The target is a glycosyltransferase family A protein from Flavobacteriaceae.

Target sequence: MPKVSIIVPCYNQAQYLDEALQSLFDQTHTNWECTIINDGSPDNTEEVARKWEAKDSRFAYVYKENSGVSSARNLGIKAAKGEFILTLDADDKYEATFLEKALVVLGNNPEMGIVSSWGRYFTAEKQLRVFQSTAKSVTDFLFHNGVNNGSSLFRKACWEQVGGYDENPENGYEDWEFYLRVCGLGWKVHIIEEVLFFYRQSNVSRSAGMNRKHNETKKYIYIKNKEIYCTYYEALIDQFLKTSDLEKEEINKFRNTIDYKLGAAILKPLRSVKWFFLNLFKK

Starting minibinder sequence: MKIKKEDLENLTKEQLKKLLKAADDLFNRGGDIEMYELVDTMEEIAGENPDFDADGIAEYVRNINDIFRVIFLNELMEILEELIEEIEEAE

This is the structural model for those sequences.
Amino acid sequence: MPKVSIIVPCYNQAQYLDEALQSLFDQTHTNWECTIINDGSPDNTEEVARKWEAKDSRFAYVYKENSGVSSARNLGIKAAKGEFILTLDADDKYEATFLEKALVVLGNNPEMGIVSSWGRYFTAEKQLRVFQSTAKSVTDFLFHNGVNNGSSLFRKACWEQVGGYDENPENGYEDWEFYLRVCGLGWKVHIIEEVLFFYRQSNVSRSAGMNRKHNETKKYIYIKNKEIYCTYYEALIDQFLKTSDLEKEEINKFRNTIDYKLGAAILKPLRSVKWFFLNLFKK
Amino acid sequence: MKIKKEDLENLTKEQLKKLLKAADDLFNRGGDIEMYELVDTMEEIAGENPDFDADGIAEYVRNINDIFRVIFLNELMEILEELIEEIEEAE
Repeated sequence: MPKVSIIVPCYNQAQYLDEALQSLFDQTHTNWECTIINDGSPDNTEEVARKWEAKDSRFAYVYKENSGVSSARNLGIKAAKGEFILTLDADDKYEATFLEKALVVLGNNPEMGIVSSWGRYFTAEKQLRVFQSTAKSVTDFLFHNGVNNGSSLFRKACWEQVGGYDENPENGYEDWEFYLRVCGLGWKVHIIEEVLFFYRQSNVSRSAGMNRKHNETKKYIYIKNKEIYCTYYEALIDQFLKTSDLEKEEINKFRNTIDYKLGAAILKPLRSVKWFFLNLFKK
Repeated sequence: MKIKKEDLENLTKEQLKKLLKAADDLFNRGGDIEMYELVDTMEEIAGENPDFDADGIAEYVRNINDIFRVIFLNELMEILEELIEEIEEAE
């Protein structure tokens, strides 16, 4: 039975950690070790993790000063003894057969570096829809994370060959960028077409929804990985032209209303009143 | 602003399926959701269907917080599927 090293980074999510670790304890594949990395949590993460460490010798607790999920993952993977690495965020869960099924894929397909599955989003209150990722190769990672999330089983060799996760704190898409680099070396991805992952959706964030860092992070990833994008240069050009077409449509709509916009500063209150009356008549 | 079933009741079956396809594609991509594609689909439908007023919904979609995008798409897809089923049952 191949040995899996499981890395569970945790920061300020002690309330979910029991469910995540229970999902690992329940795996049908039993030859694994799990390192719970406390990334300097302000909550009772240590207390929860120490309970699991005492319950089963396959769990080990490690503390580190807070420096982000990438550094926590790299710390755990560097110490890993298994040929295969499983990552699991502290607020998510795997279905009990995931390791068994994913290891069959990697065992039978030496070109496969990464295995993930379909997943189900859920909140504290309800189950949401299934997401159905379809990634196979580097082209599925050029412009988004073809796995959907940061949780997967991968060969430790993949992590070694790319030099680990990018620890730059400005990289908010560290999982996408890691998969991009792995697949950029020629490794393939397999998505098991079963719901074997449960992805928690938080409803507690109150940020203003500023997506400015999204584009800055994409630019950082594109520039950092220019050799990959040079290899797939036509795809990069196609993406720019597609984006430019969408922006031209928005610009044309704006230009078509520029003269109206100058007048609309005066008429804006009247438009609000008209909208109000139209909504009244619909009811 | 939540999307309500009544906001979409005036769409044809074909328009509902088009919007469902756009929402499903975005939903499967998860954390990096480009909501402009959904807005573009809504505005295309609004150009085809004068009884569909996309402006309020499109503005909400453009300003939606990242964390609520998955929940919003989930709700939208449930409404669209319900409306499609009602049309198909009436045929």

All structures and outcomes here are computed predictions, and none has been tested by experiment.

## Position 67

What does I67->S, in the binder's helix 4, do to the starting design?

It is predicted to improve binding. Isoleucine rests against target S205, whereas serine forms a hydrogen bond to the backbone of target V204. A small polar side chain probably suits this loop's available backbone groups. The mutant becomes the parent sequence, on which the next substitution is made.

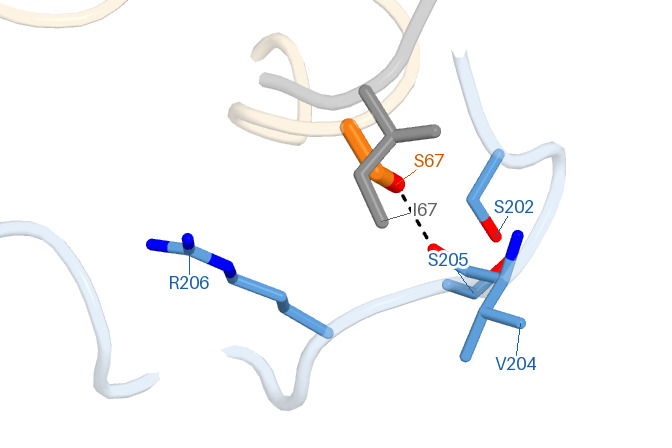
I67->S, with the old side chain in gray, the new one in orange, and target S202, V204, S205 and R206 in blue. In every panel, a dashed line is a polar contact in that particular model; the text follows the consensus of the predictions, so the two can differ.

## Position 40

How does D40->I in helix 2 fare?

Predicted affinity is about the same. Aspartate forms a salt bridge with target K253 but lies near the like-charged target E249. Isoleucine instead contacts target L246 and E250, while binder E44 now comes close to E249. Gains and costs may cancel, and the parent sequence keeps D40.

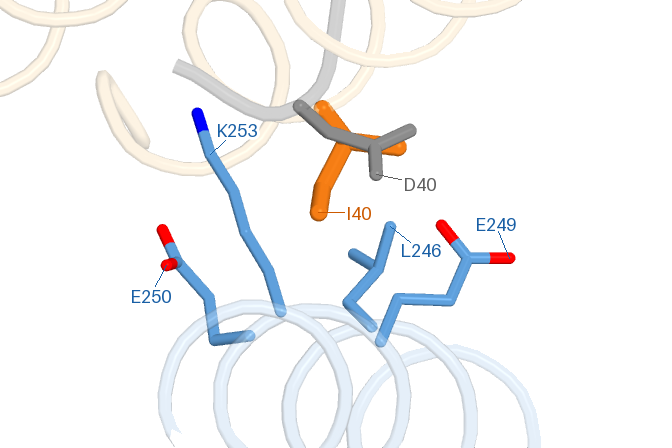
D40->I beside target L246, E249, E250 and K253.

## Position 28

What follows from N28->G in helix 1?

Predicted affinity falls. Asparagine lies against target Q132 and hydrogen-bonds to its backbone, while its own backbone bonds to target N148. Glycine only grazes Q132. The lost contacts are a likely cause, and glycine may also loosen the helix. N28 stays.

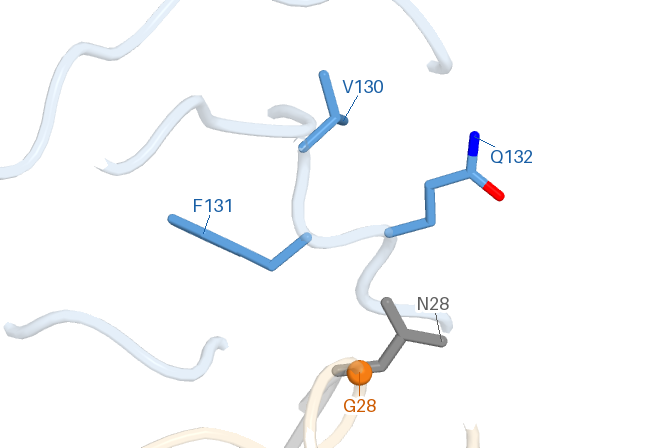
N28->G with target V130, F131 and Q132.

## Positions 27 and 29

How does F27->W + R29->E, both in helix 1, compare with the parent sequence?

The mutant is predicted to bind worse and is dropped. Like phenylalanine, tryptophan meets target Y121 and R129, but it exchanges target F131 for contact with V130 and a hydrogen bond to that residue's backbone. Position 29 merely brushes the target before and after. Binder N28 loses contacts, while binder E78 gains a salt bridge with target K126. The larger ring may fit poorly, but the substitutions' effects cannot be separated.

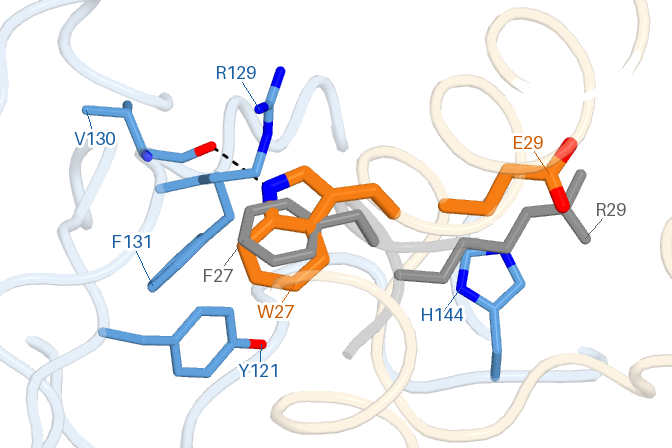
F27->W + R29->E near target Y121, R129, V130, F131 and H144.

## Position 55

What is the effect of D55->I in helix 3?

It brings a predicted gain and is carried forward. Aspartate's salt bridge with target K261 gives way to nonpolar contact with target F254. The binder also shifts: its D32 pairs with target K218 and its I33 meets target Q239 and K242, though N28 loses contacts and D32 leaves target Y173. Covering an aromatic ring plausibly helps, but the repositioning may contribute too.

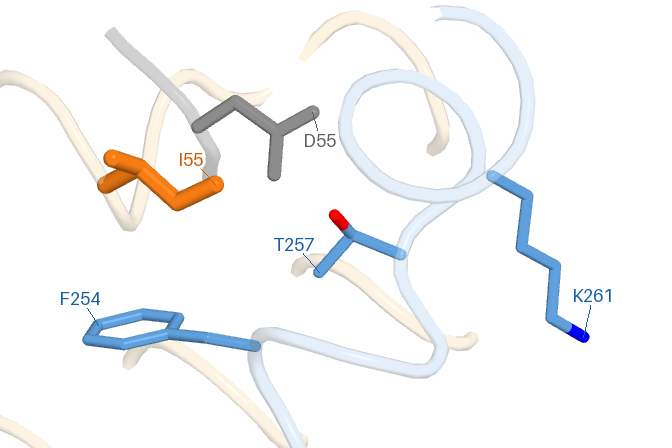
D55->I alongside target F254, T257 and K261.

## Positions 43 and 47

What happens with E43->Y + G47->E in helix 2?

Predicted affinity rises, and both substitutions join the parent sequence. Binder E43 sits against target E250, K253 and F254, with its negative charge near that of E250. Tyrosine keeps these neighbors, removes the charge and reaches target T257. E47 skims target K253 where glycine has no consistent contact, and binder I55 gains target I258. The tyrosine looks the likelier contributor, but neither substitution is tested alone.

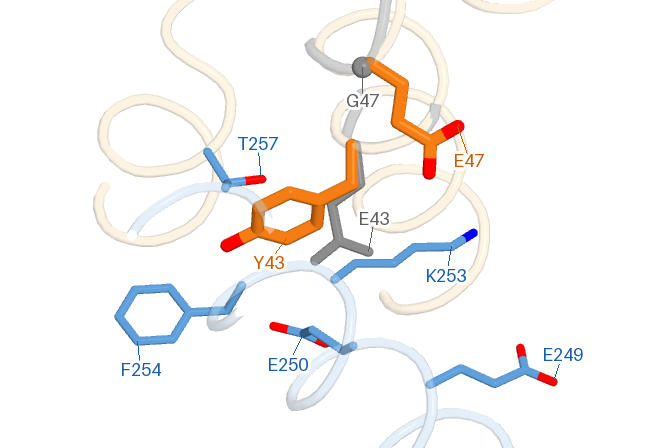
E43->Y + G47->E with target E249, E250, K253, F254 and T257.

## Position 68

Does F68->E in helix 4 alter predicted binding?

It makes no appreciable difference, so F68 remains. Phenylalanine lies along target N203, V204 and S205, while glutamate has only glancing contact with target N203, V204 and R206. The contacts do not explain why the lost packing costs so little.

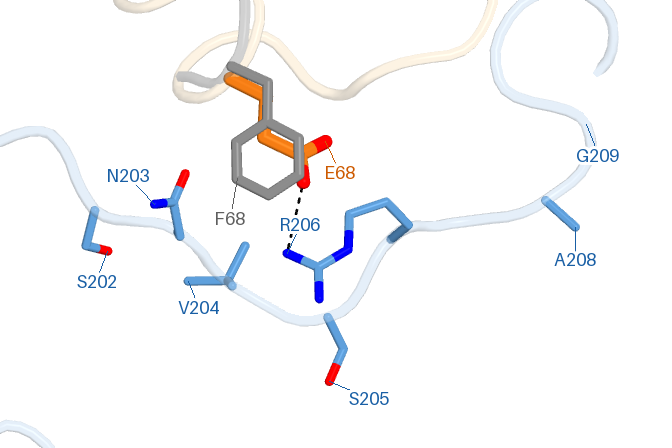
F68->E beside the target loop, including N203, V204, S205 and R206.

## Position 28 again

Where does N28->Y leave the design?

This substitution is disfavored by the calculation and is not kept. Tyrosine preserves the hydrogen bond to the backbone of target Q132 and adds packing there, but neighboring binder F27 loses target F131. With glycine also disfavored, asparagine may offer the size needed to reach Q132 without disturbing its neighbor.

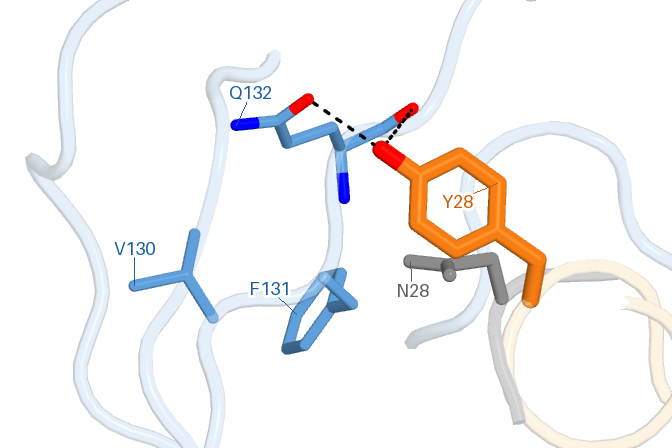
N28->Y next to target V130, F131 and Q132.

## Positions 36 and 74

What does Y36->K + N74->S, in helices 2 and 4, do?

It causes a large predicted loss, and the parent sequence stands. Tyrosine contacts target T243, L246 and E247, whereas lysine meets T243 and the positively charged K242. Serine stays against target L128 and R129 but lacks asparagine's hydrogen bond to the R129 backbone. Binder I33, V39 and D40 also lose interactions with the target helix. Two parts of the interface seem to weaken together, in unknown proportions.

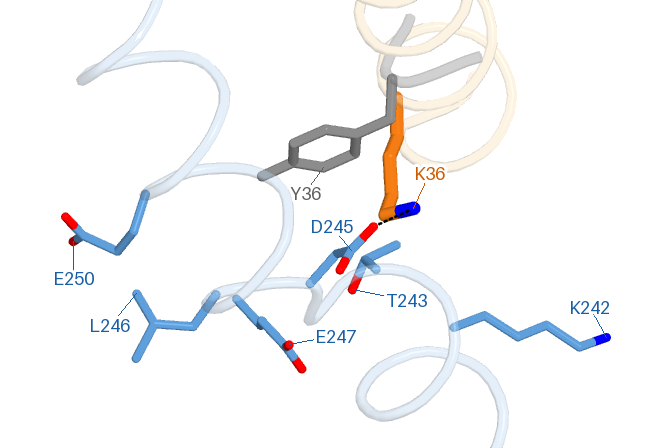
Y36->K among target K242, T243, L246, E247 and E250.

## Position 27

How does the calculation treat F27->E?

The substitution is predicted to impair binding, so F27 stays. Glutamate still touches target Y121 and R129 but loses F131. A new hydrogen bond from its backbone to Y121 and a salt bridge from binder D24 to R129 do not compensate. The tryptophan mutant also loses F131, which suggests that phenylalanine fits this aromatic patch particularly well.

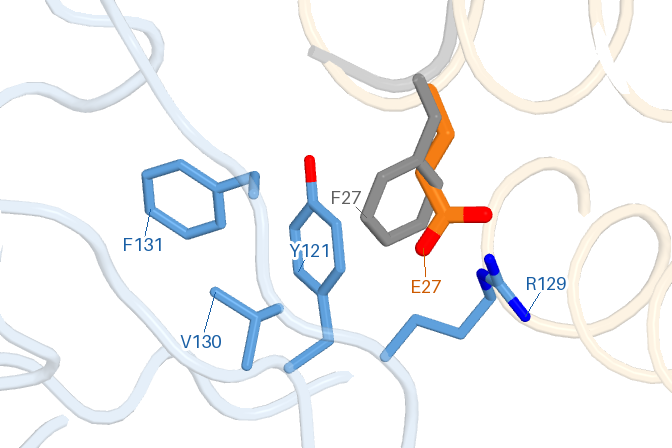
F27->E with target Y121, R129, V130 and F131.

## Position 70

What comes of V70->A in helix 4?

Predicted affinity falls, and valine is retained. Both side chains contact target Y121 and Q201, so the partners alone do not explain the result. Alanine presumably fills the space less completely.

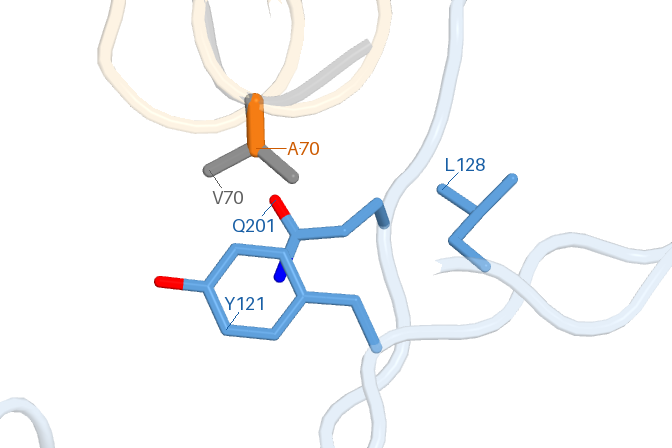
V70->A near target Y121, L128 and Q201.

## Position 65

How does N65->L, in a binder loop, turn out?

The mutant is predicted to bind worse and is set aside. Asparagine sits against target G209, with a hydrogen bond joining their backbones. Leucine contacts target R206 and A208 instead, while binder I55 and S67 lose packing against target I258 and Q201, respectively. Because the lost bond involves only backbone atoms, asparagine may act by supporting the loop's shape.

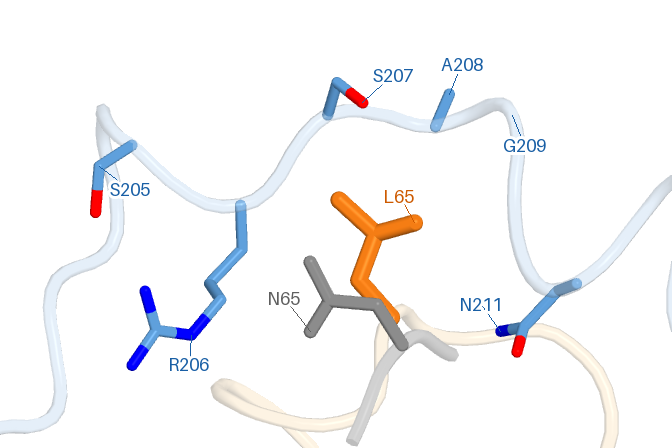
N65->L beside target R206, S207, A208 and G209.

## Positions 32 and 68

What is the result of D32->Y + F68->Y, in helices 2 and 4?

The pair gives a predicted loss, and neither substitution is kept. Binder D32 hydrogen-bonds to target H214 and forms a salt bridge with target K218, whereas tyrosine simply leans on H214 and T243. At position 68, contact with the target loop shrinks to N203. Since that position tolerates glutamate, the lost polar interactions of D32 are the stronger suspect, though this remains an inference.

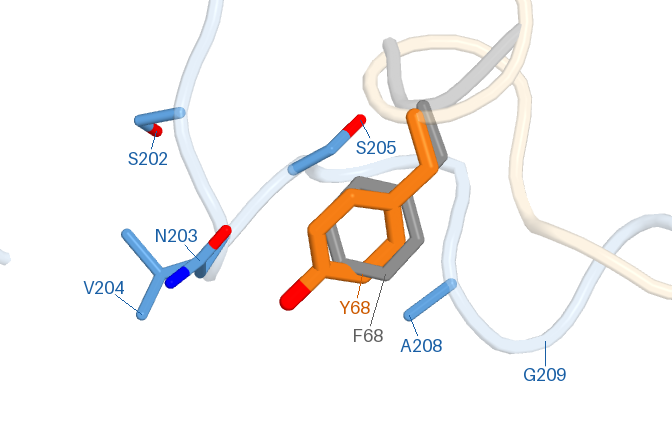
F68->Y with target S202, N203, V204 and S205.

## Position 40 again

What does D40->I do now that the parent sequence carries Y43, E47 and I55?

This time it is predicted to improve binding, and it is adopted. Isoleucine again removes both the salt bridge with target K253 and aspartate's like-charge pairing with target E249, but now it nestles against those residues as well as L246 and E250. Binder E44 gains contact with K253 despite nearing E249, and binder E47 reaches target N256, while binder I33, Y36 and I55 give up some contact. The intervening substitutions may have seated helix 2 so that isoleucine fits more closely: a substitution's effect can depend on its background.

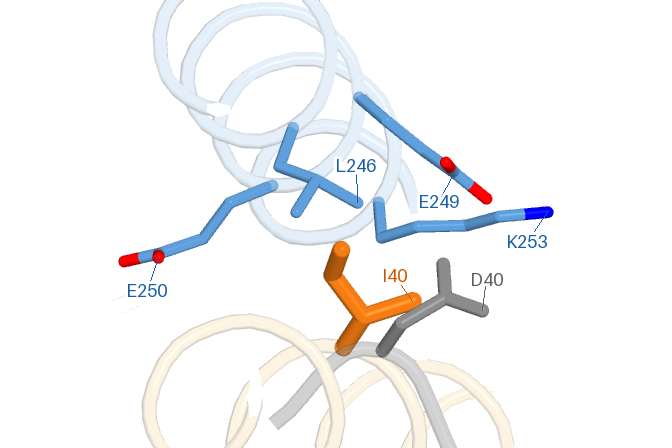
D40->I among target L246, E249, E250 and K253.

## Position 74

How does N74->W in helix 4 fare?

It is disfavored by the calculation, so N74 stays. Tryptophan keeps contact with target L128 and R129 and adds K126, but loses the hydrogen bond to the R129 backbone. Binder Y43, I55 and I71 also lose contacts. The earlier serine lacks the same bond, suggesting that this target strand needs a well-placed amide more than extra bulk.

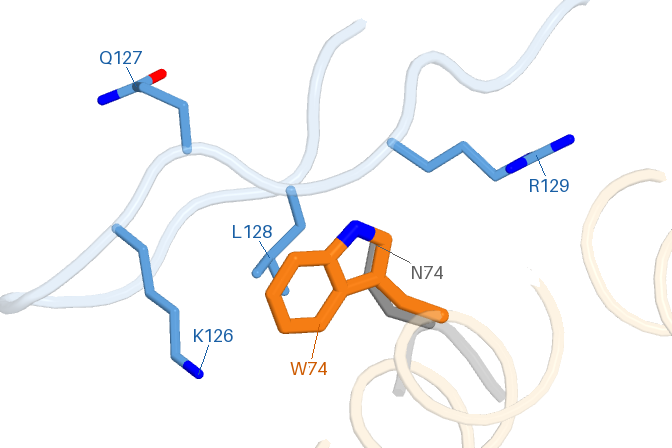
N74->W along target K126, Q127, L128 and R129.

## The resulting design

The best design overall carries D40->I + E43->Y + G47->E + D55->I + I67->S. It is predicted to bind far better than the start, and its interface is modelled with confidence.

Final sequence: MKIKKEDLENLTKEQLKKLLKAADDLFNRGGDIEMYELVITMYEIAEENPDFDAIGIAEYVRNINDSFRVIFLNELMEILEELIEEIEEAE

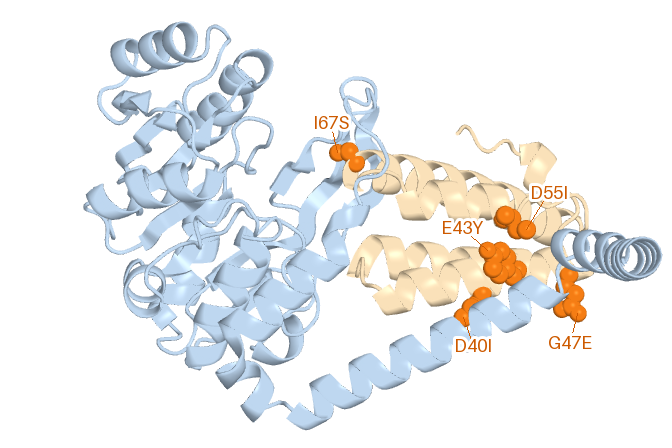
The final complex, with the target in pale blue, the binder in pale orange and the side chains that differ from the start as orange spheres.

## What this target wants from a binder

Along the target's helical surface from L246 to F254, the predictions favor nonpolar and aromatic binder side chains: I40 and I55, and probably Y36 and Y43, which are varied only in pairs. Even charged target residues such as E250 and K253 offer carbon chains to pack against. Binder D32 supplies an acid where target H214 and K218 can complement it.

On the target's strands, the predictions favor binder F27 against Y121, R129 and F131, valine over alanine at binder position 70, and the amide of binder N74 at the R129 backbone. At the target's loops, they favor compact polar binder residues that hydrogen-bond to the backbone: N28, N65 and S67. Binder position 68 appears more tolerant.

The calculations argue against a charge at binder position 27, glycine at 28, and bulky replacements for the asparagines at 28, 65 and 74. Salt bridges need not always be preserved: at 55, and at 40 in the later background, isoleucine is predicted to bind better than the aspartate it replaces.